The target is a tail fiber protein from Enterobacterales.

Target sequence: MSNKWPIFTGNNTQVNAVKISAIRQQDNGYGAITPEGGYPVVTVTDSFMRDWKPVVGGYLVQDATGQLVFMSAATFEAQFTPGGGGDVTSADITDATTVGKQVLTAANQAAARTAIGAGTSSLALGTTASTALAGNGTAAAATKLATARTITLTGAVTGSATFDGTGNISIATTAGA

Starting minibinder sequence: DLIKFYKDFIKYLRKRLPKSEFRRQNFELSRLVDNGDEEEFKKRVKELVEKDPEYIKKLSEKYGIPFDRLFNQ

Predicted structure:
């Protein structure tokens, strides 16, 4: 028997299978089963015929161990599709949570960040408008000082003003003694 | 709707059994469905899920397959 029956996959398993085009029961009770697709006739025992009751339109199915069984079209086609190593989807991972499946199926990096609640920070660290500042880094500029400071003049003139960088200041001065 | 029950049940089994044992059980379950041996099919299902009855209860309600009496015996 050729070991090249088409591969079908289902439920993360693979089988080799052929659809049955004809069945002839021999005088000794054995069956001669003709696959579609020009594959050689398969002879099965009378016990196979009795136990599995193959019919035209169903499938002969063989697993990796070489065990031969019959499945009706209804049971076979409910779970198997043609081809080896068909796609696995996120739905096949039954213990994954919604967040995990969203990461697996994200179309791009931004979608993946959104799925896990990460911010939009894909920025490298740095000090420019297009980078993120490290928490212990020195800013390129500040809008204002965190604490306003006093600028004091002493000596020949005196005066003081507070400054926080939000605007221009004037320091009124008085002649010293 | 035994075939739809069977389809969902084997997805559950694949998760619970090693690949070789899943294949053996699946082939036997398919034979029981194909031959119309519904009572033996239900017994085999009960044997395979004795530790997870809530899933089977949910599935039996979805497809109208009465399993409740088997778990109460």
């Amino acid at each position: 028997m050729s070991n090249k029956w088409p591969i079908f996959t289902g439920n993360n398993t693979q089988v080799n299978a052929v659809k049955i085009s004809a069945i002839r029961q021999q005088d000794n009770g054995y069956g001669a089963i003709t696959p579609e697709g020009g594959y050689p006739v398969v002879t099965v025992t009378d016990s196979f015929m009795r136990d599995w009751k193959p019919v035209v339109g169903g499938y002969l199915v063989q697993d990796a161990t070489g065990q031969l069984v019959f499945m009706s079209a209804a049971t076979f086609e409910a779970q198997f599709t043609p081809g080896g190593g068909g796609d696995v989807t996120s739905a096949d991972i039954t213990d994954a949570t919604t967040v995990g499946k969203q990461v697996l199926t994200a179309a791009n990096q931004a979608a993946a960040r959104t799925a896990i609640g990460a911010g939009t920070s894909s920025l490298a660290l740095g000090t420019t408008a297009s980078t993120a500042l490290a928490g212990n880094g020195t800013a390129a500029a500040a809008t204002k000082l965190a604490t306003a400071r006093t600028i004091t003049l002493t000596g020949a003139v005196t005066g003081s003003a507070t400054f926080d960088g939000t605007g221009n200041i004037s320091i009124a001065t008085t002649a010293g003694a | 709707d035994l075939i739809k029950f069977y389809k969902d049940f084997i997805k559950y089994l694949r998760k619970r059994l090693p690949k070789s044992e899943f294949r053996r059980q699946n082939f036997e379950l398919s034979r029981l469905v194909d031959n119309g041996d519904e009572e033996e099919f239900k017994k085999r299902v009960k044997e395979l899920v004795e530790k997870d009855p809530e899933y089977i209860k949910k599935l039996s309600e979805k497809y109208g397959i009465p399993f409740d009496r088997l778990f109460n015996q």

All structures and binding outcomes described here are computed, and none is measured.

## Trial 1: positions 15 and 34

The binder mutations are K to E at position 15 and D to F at position 34. K15 has no stable target contact, while D34 hydrogen bonds to the target's S72 and T75. Predicted binding is greatly reduced, and the starting design remains the incumbent. The variant cannot be placed reliably on the target. Phenylalanine cannot form aspartate's hydrogen bonds, making it the likelier cause.

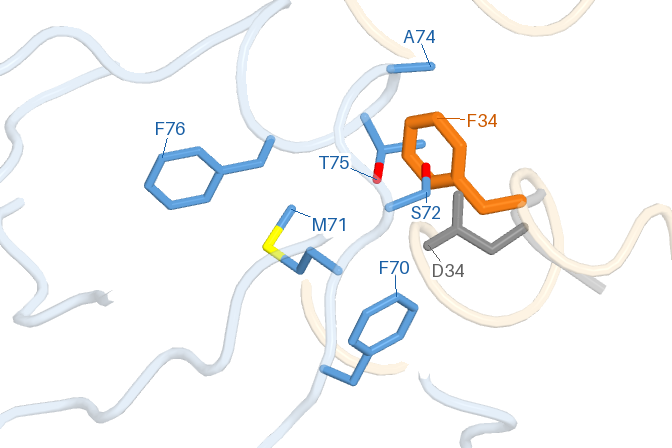
D to F at position 34, overlaid on the incumbent's pose, with the old side chain gray, the new one orange and target residues including S72 and T75 blue. The close-ups each come from a single predicted structure, whose polar contacts are dashed; the text follows the consensus of the predictions, so the two can differ.

## Trial 2: positions 22 and 30

This trial pairs F to Y at position 22 with S to A at position 30, both in helix 2. F22 rests against the target's N11 and T13, and S30 against its M71. The calculation favors the pair, which joins the incumbent. Y22 still touches T13 and hydrogen bonds to N11, while A30 meets both M71 and target T75. The added hydroxyl plausibly suits asparagine's amide, though either mutation could contribute.

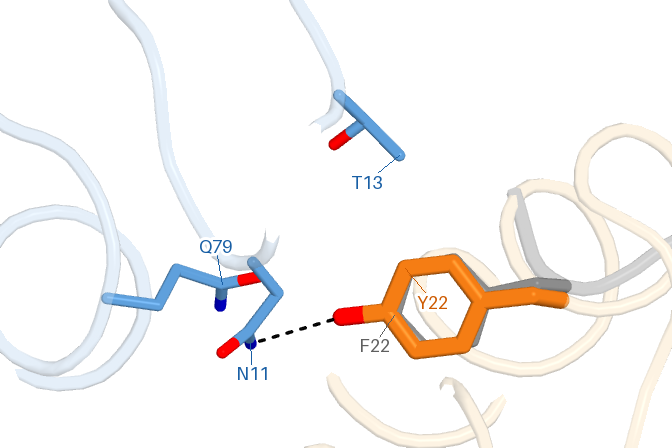
F to Y at position 22, with target N11, T13 and Q79.

## Trial 3: positions 10 and 35

Next come I to R at position 10 and N to Q at position 35. I10, in helix 1, lies against target Q79, and N35 hydrogen bonds to the backbone of target D51. The pair is predicted to be strongly deleterious and is dropped. No dependable bound arrangement emerges. A long, charged arginine may fit poorly where isoleucine provides nonpolar contact.

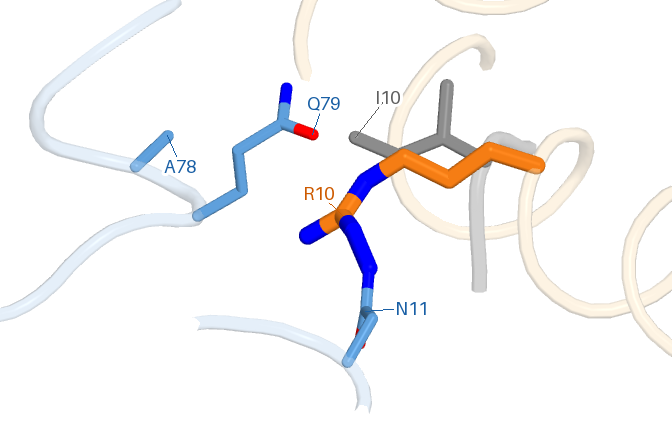
I to R at position 10, with target N11, A78 and Q79.

## Trial 4: positions 3 and 10

Helix 1 receives I to E at position 3 and I to A at position 10. These isoleucines touch the target's A74 and Q79, respectively. The calculation strongly disfavors the variant, so the incumbent stands. The binder's placement is again uncertain. Both mutations remove hydrophobic surface, which may be needed to seat this helix against the target's.

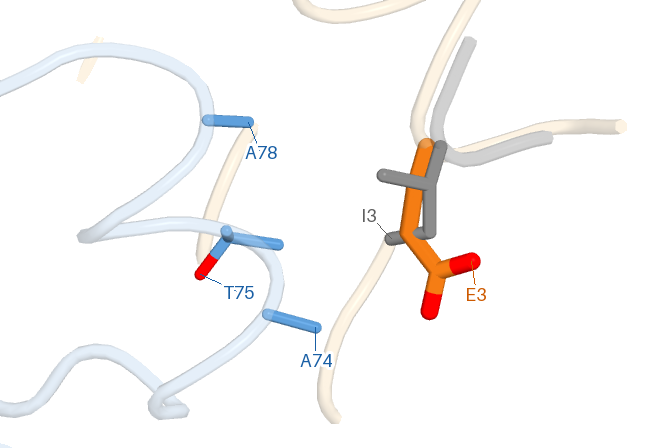
I to E at position 3, with target A74, T75 and A78.

## Trial 5: positions 14 and 35

Here R to S at position 14 accompanies N to Q at position 35. R14 touches target N11 and hydrogen bonds to its backbone, while N35 bonds to the backbone of target D51. Predicted binding is improved, and both mutations are kept.

S14 touches N11 without the hydrogen bond, and Q35 keeps the D51 bond while reaching target K53. Elsewhere, binder K19 bonds to the backbone of target N12, and binder R23 forms a salt bridge with target D63, so the gain may reflect a small resettling. Since Q35 is acceptable here, R10 is the likelier culprit in trial 3.

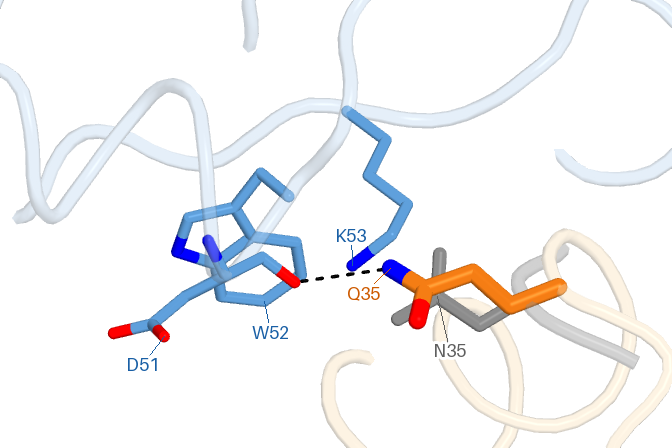
N to Q at position 35, with target D51, W52 and K53.

## Trial 6: positions 10 and 26

The mutations are I to L at position 10 and N to L at position 26. Both old residues meet target Q79, I10 through packing and N26 through a hydrogen bond. The pair is predicted to weaken binding and is discarded. L10 still touches Q79, and L26 lies against the target's M71, Q79 and F80, but the hydrogen bond and binder R23's salt bridge disappear. Extra nonpolar contact apparently does not replace them.

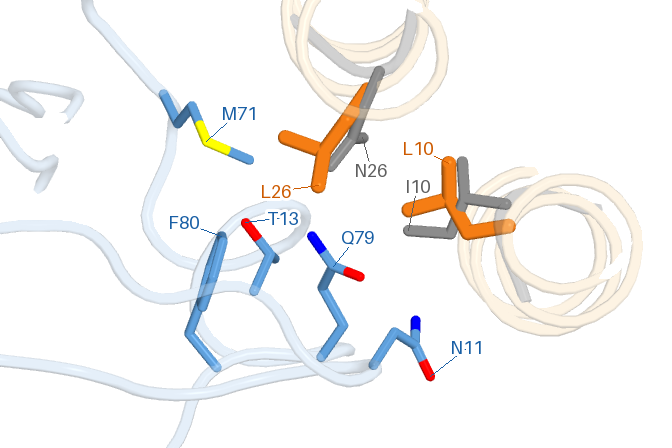
N to L at position 26 and I to L at position 10, with target M71, Q79 and F80.

## Trial 7: positions 22 and 35

This variant carries Y to E at position 22 and Q to W at position 35. Y22 bonds to target N11 and touches T13, while Q35 bonds to the target's D51 backbone and touches K53. Predicted binding is sharply reduced, and the incumbent stays. E22 only grazes T13, and W35 contacts D51 and K53 without a hydrogen bond. Binder K19 also loses its bond to target N12. Both ends of helix 2 probably lose grip.

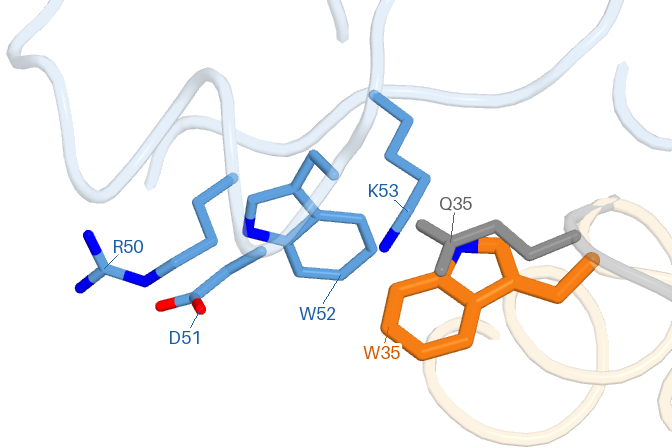
Q to W at position 35, with target R50, D51, W52 and K53.

## Trial 8: positions 26 and 27

Neighbors change together: N to Y at position 26 and F to L at position 27. N26 bonds to target Q79, and F27 spans the target's V61, D63, V69 and M71. The variant is heavily disfavored by the calculation and set aside. Y26 touches target T13, Q79 and F80 without the hydrogen bond, and L27 reaches only V69. Binder K19 loses its bond to target N12, and Q35 its contact with target K53. Leucine seems too small for this largely hydrophobic patch, although Y26 may share the blame.

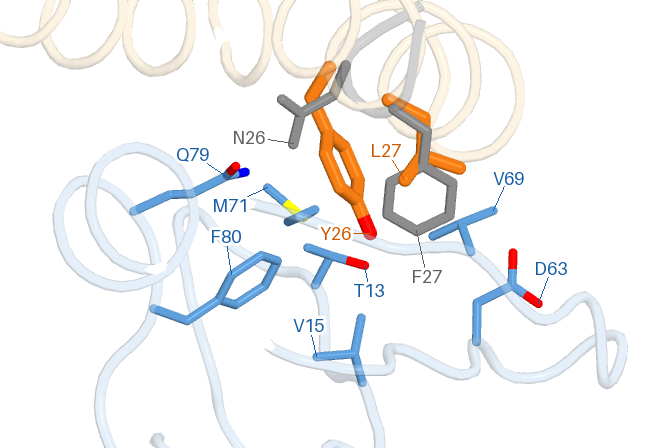
F to L at position 27 and N to Y at position 26, with target D63, V69, M71 and Q79.

## Trial 9: positions 23 and 49

The binder receives R to L at position 23 and V to G at position 49. R23 forms the salt bridge with target D63, while V49, in helix 3, has no lasting target contact. The pair is predicted to be beneficial and enters the incumbent. L23 settles against target V15, and G49 stays off the interface. Hydrophobic contact may serve as well as an ion pair, which is costly to strip of water, but an indirect effect of G49 cannot be excluded.

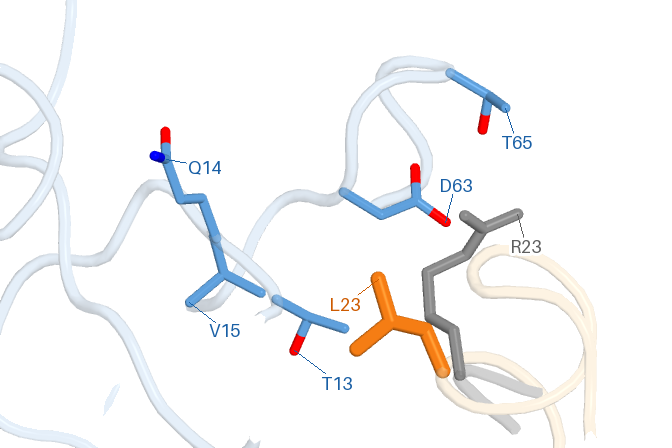
R to L at position 23, with target T13, V15 and D63.

## Trial 10: positions 31 and 34

This trial combines R to L at position 31 with D to K at position 34. R31 leans on target W52, and D34 bonds to target S72 and T75. The mutations are predicted to weaken binding greatly, and neither is kept. There is no trustworthy complex to inspect. Lysine cannot accept hydrogen bonds as aspartate does, echoing trial 1, though losing arginine against the tryptophan ring could also matter.

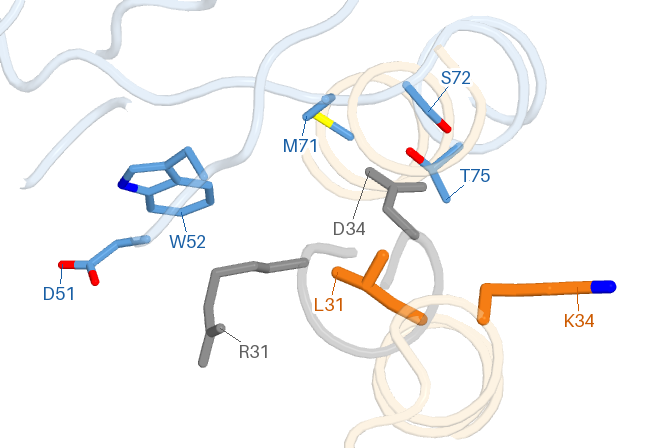
D to K at position 34 and R to L at position 31, overlaid on the incumbent's pose, with target W52, S72 and T75.

## Trial 11: positions 6 and 14

The mutations are Y to F at position 6 and S to K at position 14. Y6 touches target T75 and bonds to Q79, while S14 touches target N11. Predicted binding is essentially unchanged, so the incumbent is retained. F6 keeps the T75 contact and K14 the N11 contact, while binder Y22 and L23 lose their packing against target N11 and V15. The Y6 hydroxyl looks dispensable, unless K14 compensates.

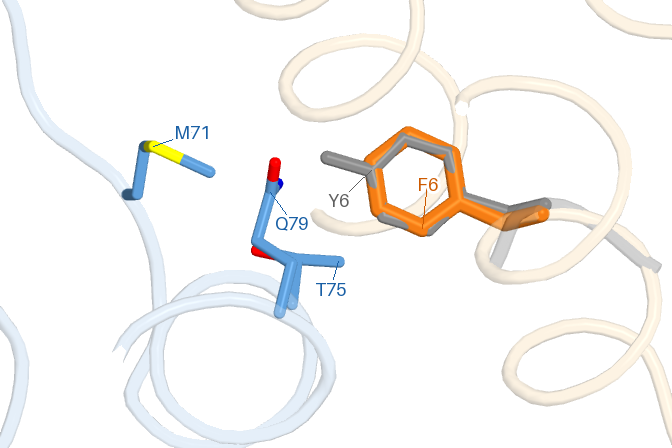
Y to F at position 6, with target M71, T75 and Q79.

## Trial 12: positions 23 and 30

Here L to S at position 23 comes with A to M at position 30. L23 touches target V15, and A30 sits against target M71 and T75. The calculation strongly disfavors the pair, and it is dropped. S23 merely brushes target T13, M30 adds contact with target W52, and binder Q35 leaves target K53. Methionine may wedge the helix away from the surface, while serine gives up nonpolar contact.

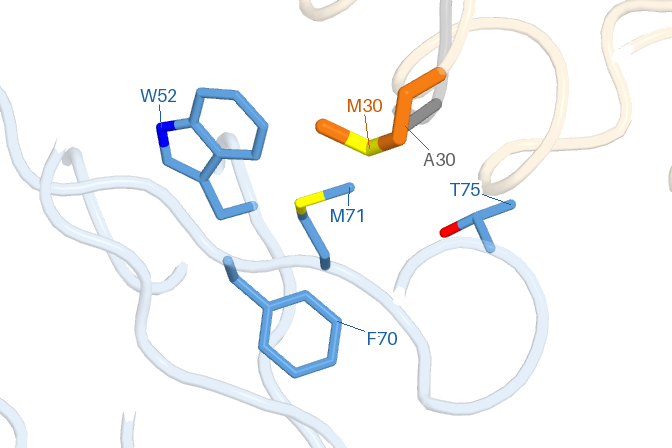
A to M at position 30, with target W52, M71 and T75.

## Trial 13: positions 3 and 69

Next are I to V at position 3 and R to S at position 69. I3 touches target A74, while the binder's loop residue R69 has no persistent target contact. The pair is predicted to be neutral and is not adopted. V3 still meets A74 and S69 remains off the interface, though binder L23 loses target V15. A smaller hydrophobic residue appears sufficient at position 3.

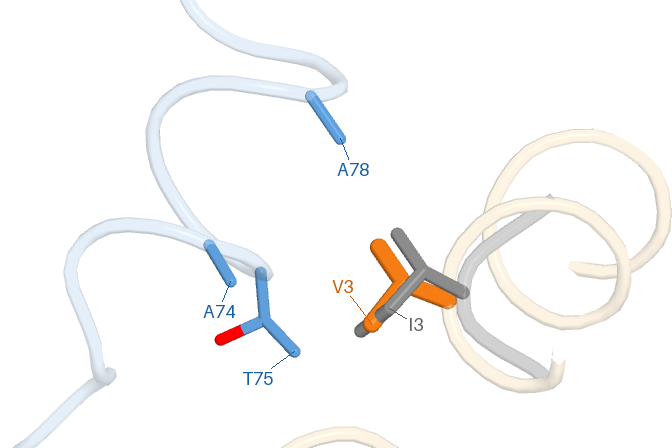
I to V at position 3, with target A74, T75 and A78.

## Trial 14: positions 11 and 30

This variant has K to N at position 11 and A to S at position 30. Binder K11 only skims target N11, and A30 contacts target M71 and T75. Predicted binding is about the same, leaving the incumbent in place. The binder's new N11 hydrogen bonds to the target's N11, and S30 keeps alanine's contacts. Either small residue seems to fit position 30, hinting that Y22 matters more in trial 2, although the new bond could mask a cost.

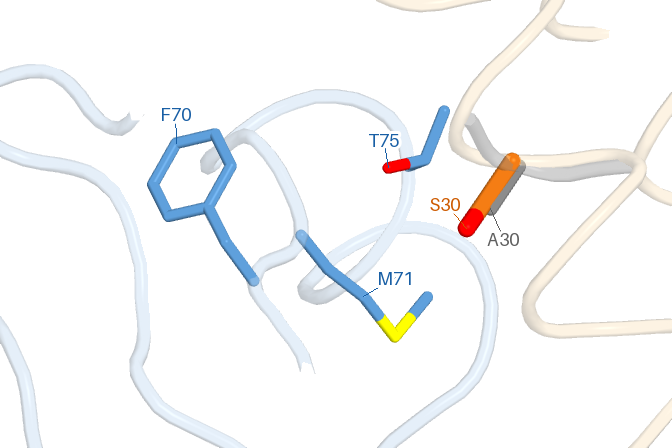
A to S at position 30, with target F70, M71 and T75.

## Trial 15: positions 26 and 34

The mutations are N to T at position 26 and D to Q at position 34. N26 bonds to target Q79, and D34 to target S72 and T75. The result is predicted to be neutral, and the incumbent stays. T26 preserves the Q79 bond, while Q34 bonds to T75 and the backbones of target F70 and S72. Binder Y6, K19 and F27 gain contacts with target A78, N12 and F80, respectively, without evident benefit. Both replacements are probably tolerated because they preserve hydrogen bonding.

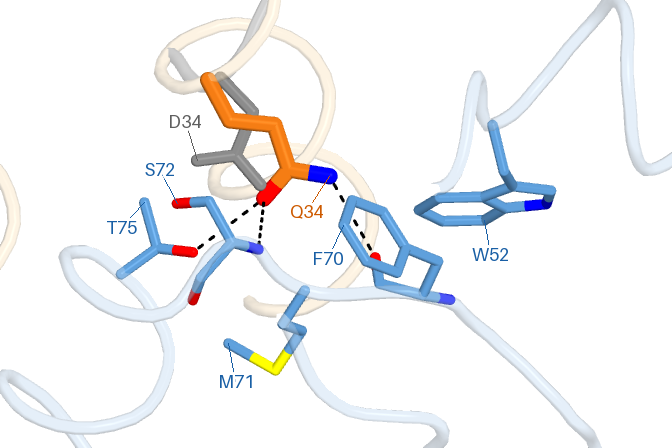
D to Q at position 34, with target F70, S72 and T75.

## The resulting design

The best design is the incumbent from trial 9, whose predicted binding is greatly improved over the start. It carries S14, Y22, L23, A30, Q35 and G49.

Final sequence: DLIKFYKDFIKYLSKRLPKSEYLRQNFELARLVDQGDEEEFKKRVKELGEKDPEYIKKLSEKYGIPFDRLFNQ

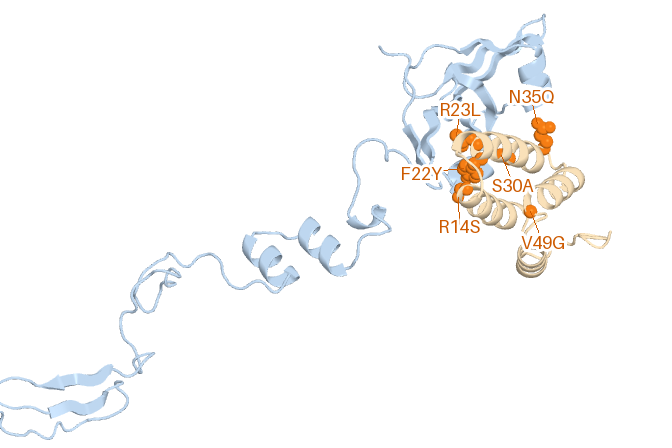
The whole final complex, with the target pale blue, the binder pale orange and side chains that differ from the start as orange spheres.

## What the target wants

The predictions favor a binder whose helix 2 combines a hydrophobic center with flanking hydrogen bonds, although paired mutations make each preference an inference. At the center, they favor phenylalanine at position 27 over the target's V61, V69 and M71, and a small alanine or serine at 30. Around it, they favor tyrosine at 22 for target N11, asparagine or threonine at 26 for target Q79, an acceptor such as aspartate or glutamine at 34 for target S72 and T75, and glutamine at 35 for the target's D51 backbone. Binder L23 and R31 are worth retaining. In helix 1, the favored residues are isoleucine or valine at 3, an aromatic ring at 6 and isoleucine at 10.

The predictions disfavor variants that put charge at 3, 10 or 22, shrink 27, enlarge 30, or give up the hydrogen bonds at 26, 34 or 35, even when a bulkier side chain touches more of the target.